The starting design is a 64-residue minibinder of two helices joined by a loop. Its target is a bacterial HTH cro/C1-type domain-containing protein.

Target sequence: MGEMKLGSRIRELREQMGLSQAQLASHAHVSQGYLCQLEREEVKNPSAAILLRLASSLYVDPHELLDAAGYTPVRSVSRKGGNNYEAKVDPDLLKFLADLSQEQQRYILLLLESMEQRLDTLPKR

Starting design: SPMSYEELLKKLEELLEQLQKIMQKMAEAVRNGEKLSDEEYRDAAEAIIAIAEAIFRVLDKLEQ

Modelled complex:
């Protein structure tokens, strides 16, 4: 029960909705071939944009699919006062990433995560 | 001449504000259903990356 692989979860949700791979791929604006590979666990670094479109088409919380694919929650960082910084989850940023290349999506997510970690370690004085 | 520690902190704050503003603008555009051009998406993504990398350069200096 703990870890369901991303592809198996997508297939399960698609089948629960009675959709063929072709129908889901059309609704999510992805190639049927890519969806087939994704469901067979043959995609190493699935695009966050594709996962967001699939989550929308499958009516699931996009963080379910992103977490299964190994993405960390996307956060925006703001200053509260002094040297204190706050990171908040921003699900609408993930929707913006939907049309970016897979490499840009991963790079932006890594930059934002690394930035949050470094800000947390910055000496306050 | 090199920036002082205080000047670096002020620059960090400015860059964080710029990053927050562009991410909020993009999230708002998506939430409102605005149809952005391919160029607008590319420009926003490139801006986010550039600002984040500038933040890392400031952090590198602050940590020295």
């Amino acid at each position: 029960m703990g870890e369901m692989k991303l592809g198996s979860r997508i297939r399960e949700l698609r089948e629960q909705m009675g959709l063929s791979q072709a129908q889901l791929a059309s609704h999510a604006h992805v190639s049927q071939g890519y969806l087939c590979q994704l469901e067979r666990e043959e995609v190493k670094n699935p695009s966050a944009a594709i996962l967001l479109r699939l989550a929308s088409s499958l009516y699931v919380d996009p963080h379910e699919l992103l977490d299964a694919a190994g993405y960390t929650p996307v956060r925006s960082v703001s200053r509260k006062g002094g040297n204190n910084y706050e990171a908040k989850v921003d699900p609408d940023l993930l929707k913006f990433l939907a049309d970016l290349s897979q490499e840009q999506q991963r790079y932006i997510l890594l930059l934002l995560e690394s930035m949050e970690q470094r800000l947390d370690t910055l000496p306050k004085r | 001449s090199p920036m002082s520690y205080e000047e670096l902190l002020k620059k960090l704050e400015e860059l964080l504000e710029q990053l927050q503003k562009i991410m909020q603008k993009m999230a708002e555009a998506v939430r409102n259903g605005e149809k952005l051009s391919d160029e607008e998406y590319r420009d926003a993504a490139e801006a986010i990356i550039a600002i984040a990398e500038a933040i890392f350069r400031v952090l590198d200096k602050l940590e020295q």

Every structure here is computed, and each effect reflects a prediction model's rating of the interface, with nothing measured.

Both binder helices lie against the target's C-terminal helices. They cover a largely nonpolar strip that includes the target's F96, L111, M115 and L119, with salt bridges to its R79, D92 and R118. Each candidate is built on the running best, initially the starting design, and compared with it. Swaps always name binder residues.

## Candidate 1: position 6

E6->D shortens an acidic side chain in the first helix that has no lasting contact with the target. The predicted effect is neutral, and the starting design stays. The pose shifts, but D6 finds no steady partner either, which probably explains the indifference.

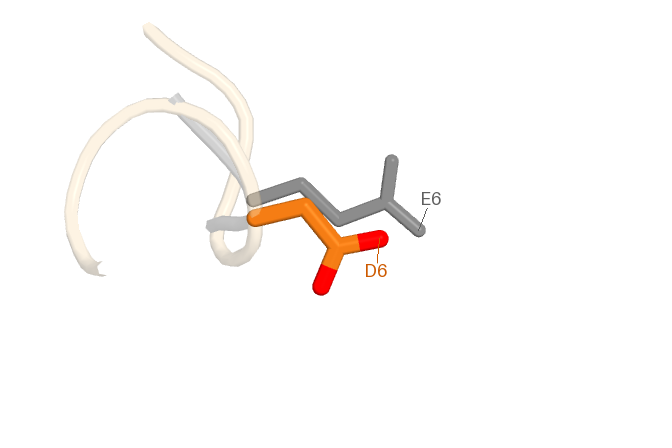
E6->D, with the old binder laid onto the new pose and no target residue near enough to draw; close-ups show old side chains in gray, new ones in orange and target residues in blue. Dashes in these pictures mark polar contacts in a single prediction; the description keeps to bonds found in a majority of the models.

## Candidate 2: positions 48 and 63

In I48->V + E63->H, the isoleucine rests on the target's F96 and the glutamate pairs with its R118. This candidate is less likely to bind, by the model, and is dropped. It has no reliable placement from which to read contacts. Less nonpolar bulk or the missing negative charge could be responsible.

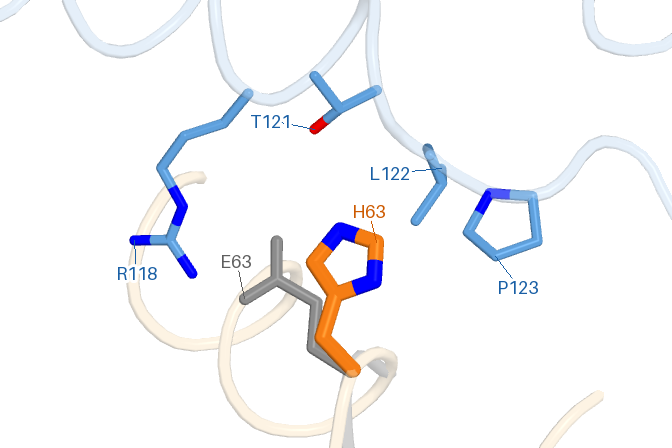
E63->H laid onto the earlier pose, beside the target's R118, T121, L122 and P123.

## Candidate 3: positions 27 and 53

A27->E + E53->V replaces an alanine against the target's D92 and a glutamate hydrogen-bonded to its Y107. The predicted effect is negative, and the model cannot settle on a pose. E27 would put like charges together, while valine cannot make the hydrogen bond, so either may be at fault.

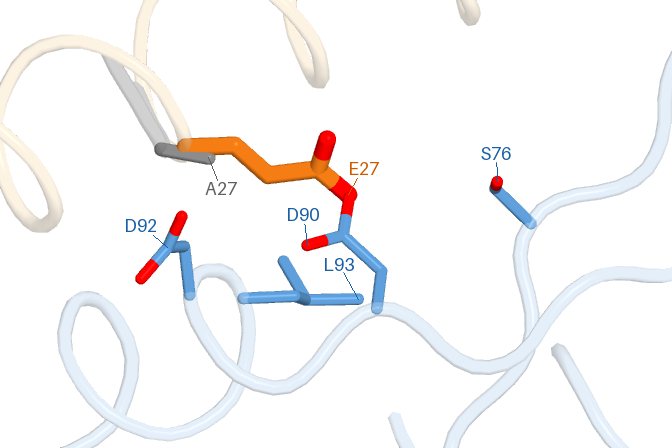
A27->E laid onto the earlier pose, near the target's S76, D90, D92 and L93.

## Candidate 4: positions 19 and 49

L19->S + I49->H changes a leucine touching the target's M115 and an isoleucine nestled among its Y107, I108 and L111. By the model, binding becomes less likely, and the placement is uncertain. Both swaps bring polar groups to a greasy surface, a plausible cost that cannot be divided between them.

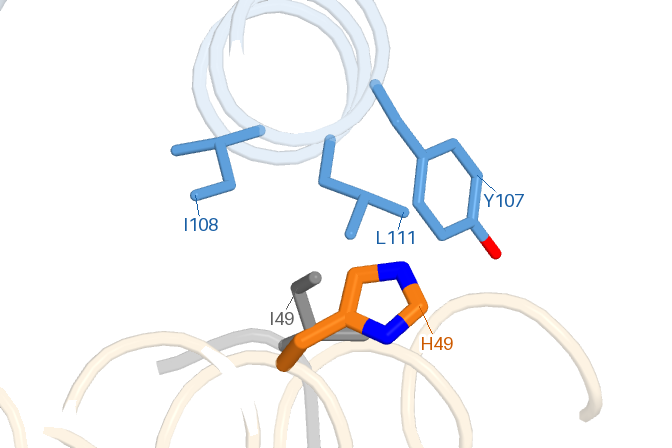
I49->H laid onto the earlier pose, with the target's Y107, I108 and L111.

## Candidate 5: position 59

L59->N alters a leucine lying against the target's R118 and L122. On its own, this swap has a negative predicted effect and leaves no trustworthy pose. Leucine can cover both a neighboring leucine and the hydrocarbon stem of an arginine, a job for which a small amide seems poorly suited.

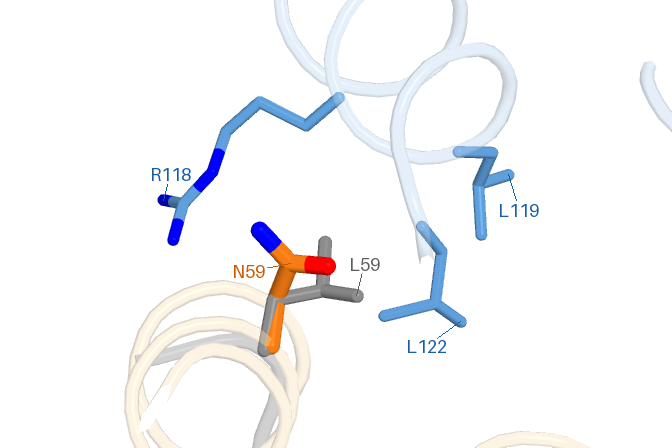
L59->N laid onto the earlier pose, facing the target's R118, L119 and L122.

## Candidate 6: position 27

A27->F puts an aromatic ring where a methyl group meets the target's D92. The result is less likely to bind, by the model. With the pose in doubt, the cause is a guess, but the large, rigid ring may not fit between the helices.

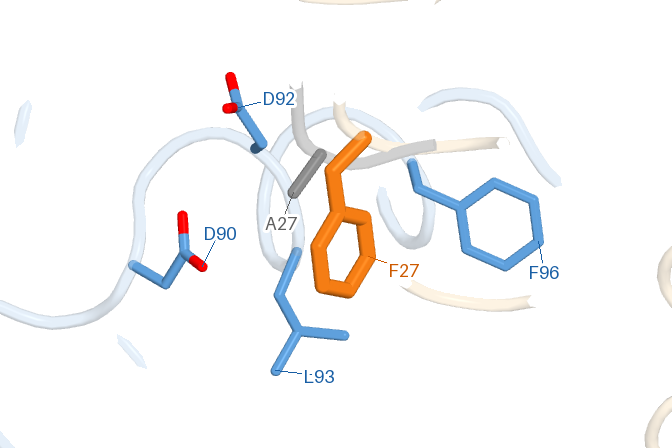
A27->F among the target's D90, D92, L93 and F96.

## Candidate 7: position 59

L59->K gives a long, charged side chain to the position that touches the target's R118 and L122. The predicted effect is negative, again without a dependable pose. Lysine may repel the arginine, though the asparagine result suggests a shared explanation: this site prefers a nonpolar residue.

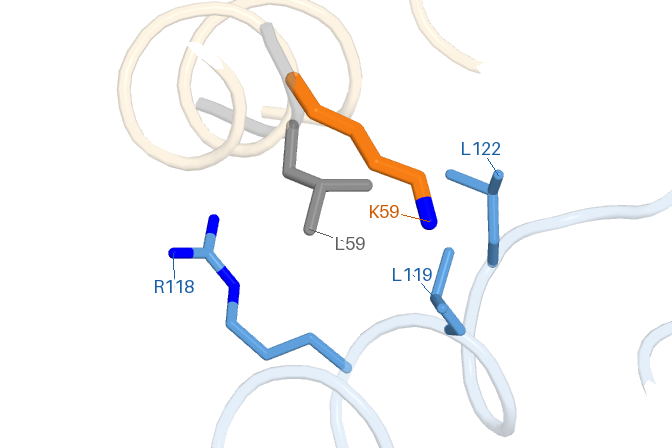
L59->K laid onto the earlier pose, next to the target's R118, L119 and L122.

## Candidate 8: positions 13 and 52

E13->D + A52->V changes a glutamate salt-bridged to the target's R79 and an alanine touching its L111. The pair is more likely to bind, by the model, and becomes the running best. D13 keeps the bridge, while V52 reaches the target's M115 as well as L111. Fuller nonpolar packing is a reasonable explanation, although neither swap is tested alone.

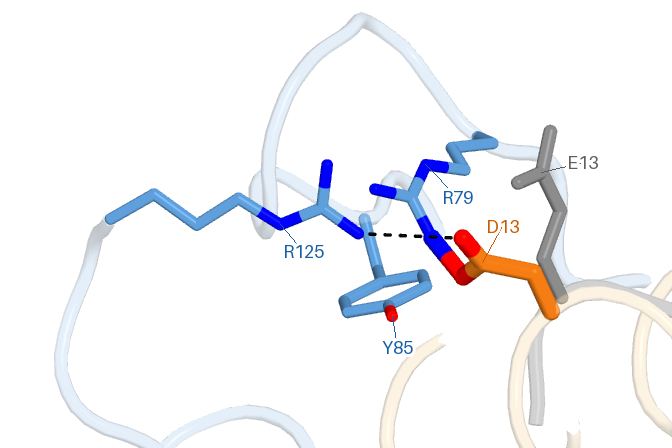
E13->D with the target's R79, Y85 and R125.

## Candidate 9: positions 13 and 27

D13->E + A27->T restores glutamate at the bridge to the target's R79 and enlarges the alanine beside its D92. The predicted effect is negative, so neither swap is kept. T27 adds contact with the target's L93, but E13 has no steady partner. The lost bridge may matter, yet glutamate made it in the starting design, so its length alone is an incomplete explanation.

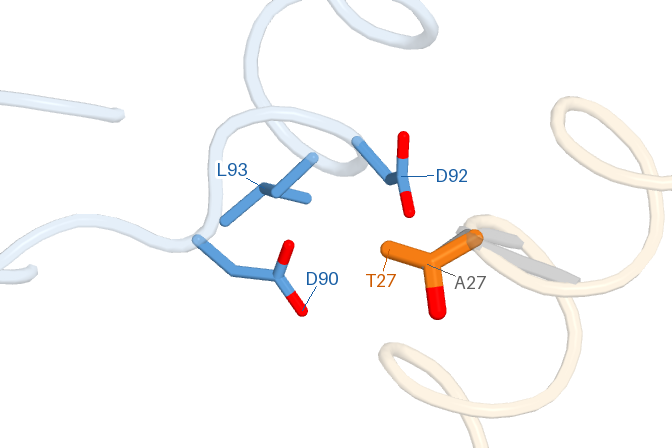
A27->T beside the target's D90, D92 and L93.

## Candidate 10: position 31

R31->I removes the arginine that pairs with the target's D92. The model rates this candidate less likely to bind. I31 leans on the target's K95 instead, and the binder's I49 loses touch with target I108. A nonpolar contact apparently cannot make up for the charge pair here.

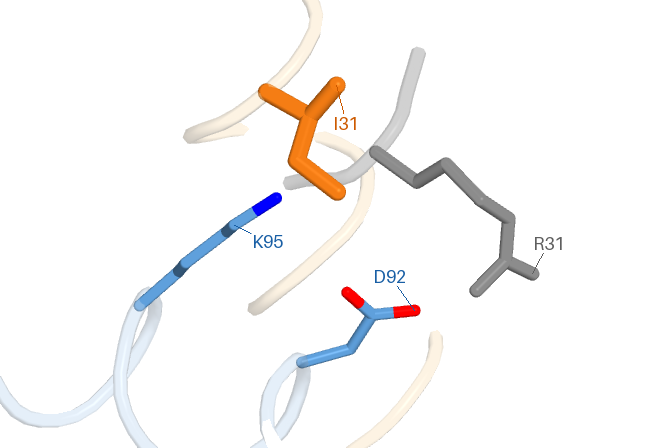
R31->I with the target's D92 and K95.

## Candidate 11: positions 16 and 59

L16->Q + L59->I replaces two leucines, the first on the target's Y85, M115 and L119, the second on its R118 and L122. The predicted effect is positive, and both swaps join the running best. Q16 retains only the target's L119, while I59 adds that residue to its existing partners. Isoleucine preserves the nonpolar character that asparagine and lysine lack, which may help.

The binder's A27 also gains target L93, and its V30 gains target D92. Meanwhile binder residues D13, I48 and F56 lose the target's R79, F96 and L111, respectively. With such scattered changes, neither swap can claim the gain.

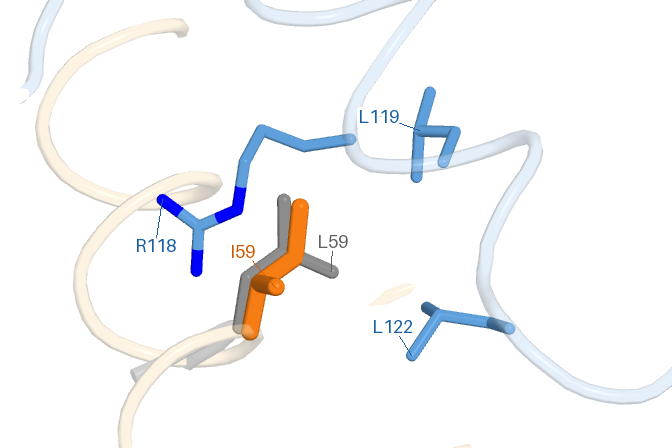
L59->I, with the old binder laid onto the new pose, against the target's R118, L119 and L122.

## Candidate 12: positions 13 and 56

In D13->E + F56->N, the aspartate now pairs with the target's R125, and the phenylalanine spans its S114, M115 and R118. Binding is less likely, by the model, and the running best stands. E13 makes no stable contact, and N56 offers just a hydrogen bond to the target's R118. Giving up the ring's broad surface is probably costly, though the lost bridge could contribute.

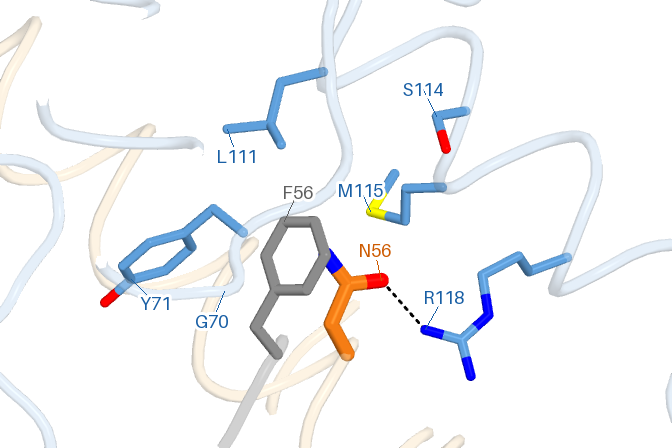
F56->N with nearby target residues, including L111, S114, M115 and R118.

## Candidate 13: position 41

Y41->K exchanges a tyrosine resting on the target's F96 and D99. This candidate is more likely to bind, by the model, and takes over as the running best. K41 still touches the target's F96 and forms a salt bridge with its D99, although the binder's A44 slips away from that phenylalanine. Lysine seems to suit both neighbors, offering a hydrocarbon stem to the ring and a positive tip to the acid.

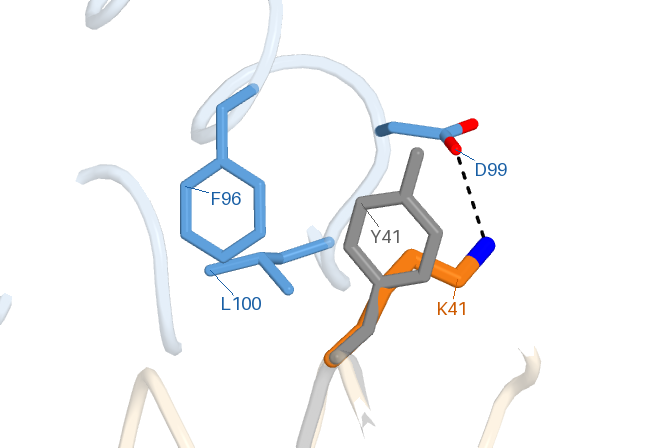
Y41->K, with the old binder laid onto the new pose, near the target's F96, D99 and L100.

## Candidate 14: positions 45 and 60

A45->K + D60->Y changes an alanine on the target's L100 and an aspartate paired with its R118. The predicted effect is strongly negative. K45 touches the target's L100 and I108, and Y60 trades the bridge for a hydrogen bond to the backbone of target A69. The binder's A44 regains target F96, but its I49 leaves the target's Y107 and L111 for target A49. Charge on a nonpolar patch, the missing bridge and this disturbed packing may all contribute.

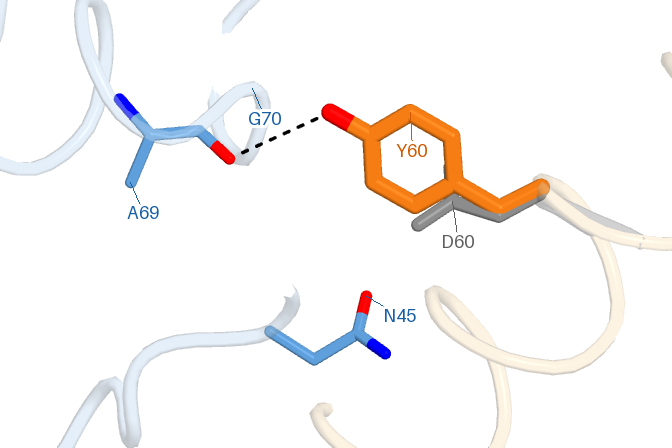
D60->Y, with the old binder laid onto the new pose, beside the target's N45, A69 and G70.

## Candidate 15: positions 9 and 44

L9->F + A44->L enlarges a leucine on the target's R125 and an alanine that only grazes its F96. By the model, the pair is less likely to bind, and it is set aside. F9 keeps its partner, L44 sits against the target's F96, and the binder's L19, M26 and E53 gain contacts too. These additions do not explain the decline.

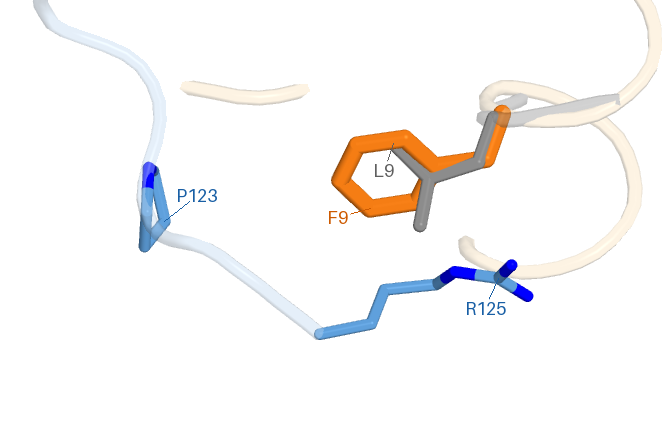
L9->F, with the old binder laid onto the new pose, by the target's P123 and R125.

## Candidate 16: position 27

A27->I adds branched bulk to the alanine now touching the target's D92 and L93. The predicted likelihood of binding is about the same, so alanine stays. I27 keeps both partners and reaches the target's D90. There seems to be room for some growth in this version of the binder, though phenylalanine fared poorly in the starting design.

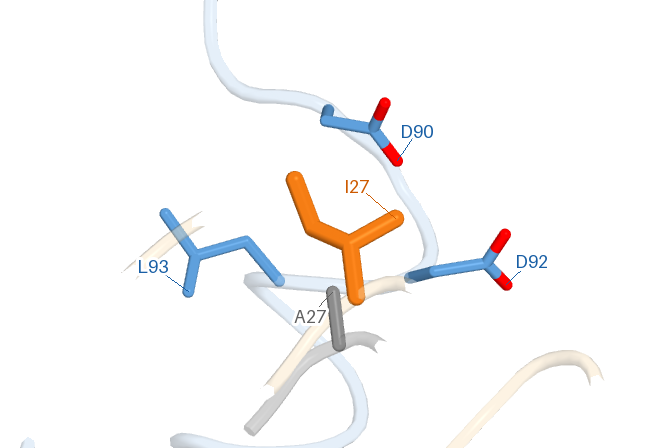
A27->I with the target's D90, D92 and L93.

## Candidate 17: position 35

K35->D reverses the charge of a loop residue with no persistent target contact. The model sees essentially no change, and the swap is not kept. D35 also stays unengaged, probably facing solvent. Elsewhere the binder's E46 pairs with target R53 and its E53 meets target A48, without evident benefit.

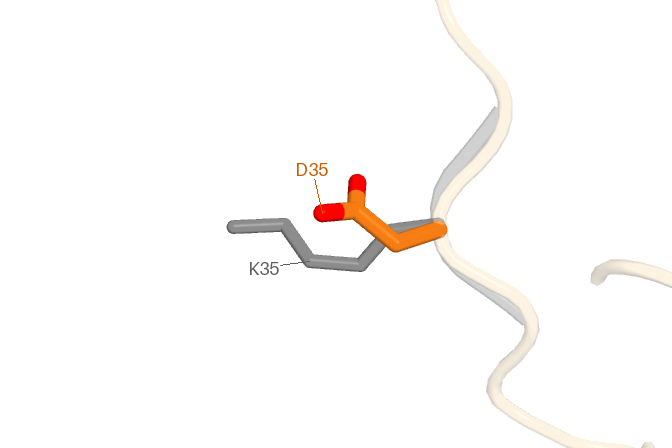
K35->D, with the old binder laid onto the new pose and no target residue within drawing range.

## What this target wants

The best design is candidate 13, carrying E13->D + L16->Q + Y41->K + A52->V + L59->I. By the model, it is far more likely to bind than the start, and its interface is predicted with confidence.

Final design: SPMSYEELLKKLDELQEQLQKIMQKMAEAVRNGEKLSDEEKRDAAEAIIAIVEAIFRVIDKLEQ

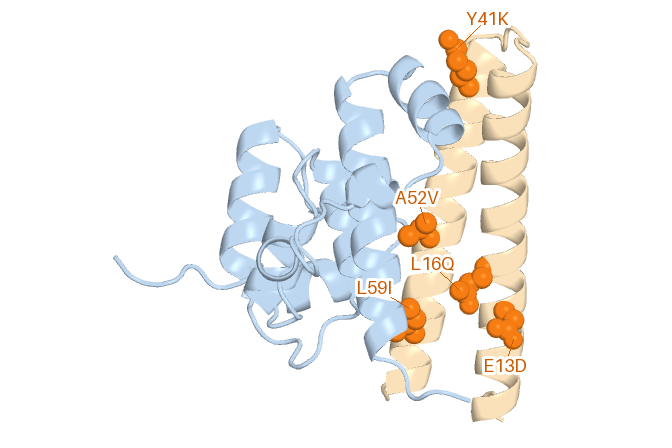
The final complex, with the target pale blue, the binder pale orange and side chains that differ from the start as orange spheres.

The predictions favor a nonpolar core. Binder residues L19, I49, V52, I55 and F56 cover the target's surface from Y107 to M115, while M23, M26 and V30 meet its patch around L93 and F96. Position 59 appears to need a hydrophobic side chain beside the target's L122, and alanine suffices at 27.

Around that core, the model favors complementary charges: the binder's R31 against target D92, K41 against target D99, and D60 and E63 against target R118. Single swaps support the first two pairs, while evidence for the acids comes only from combined changes.

The predictions argue against polar or charged residues at binder position 59, phenylalanine at 27 and removal of R31. Less certainly, they discourage polar swaps at 19, 45, 49 and 56. Charge-only or length-only changes away from the interface bring no predicted gain, and extra contacts do not guarantee one.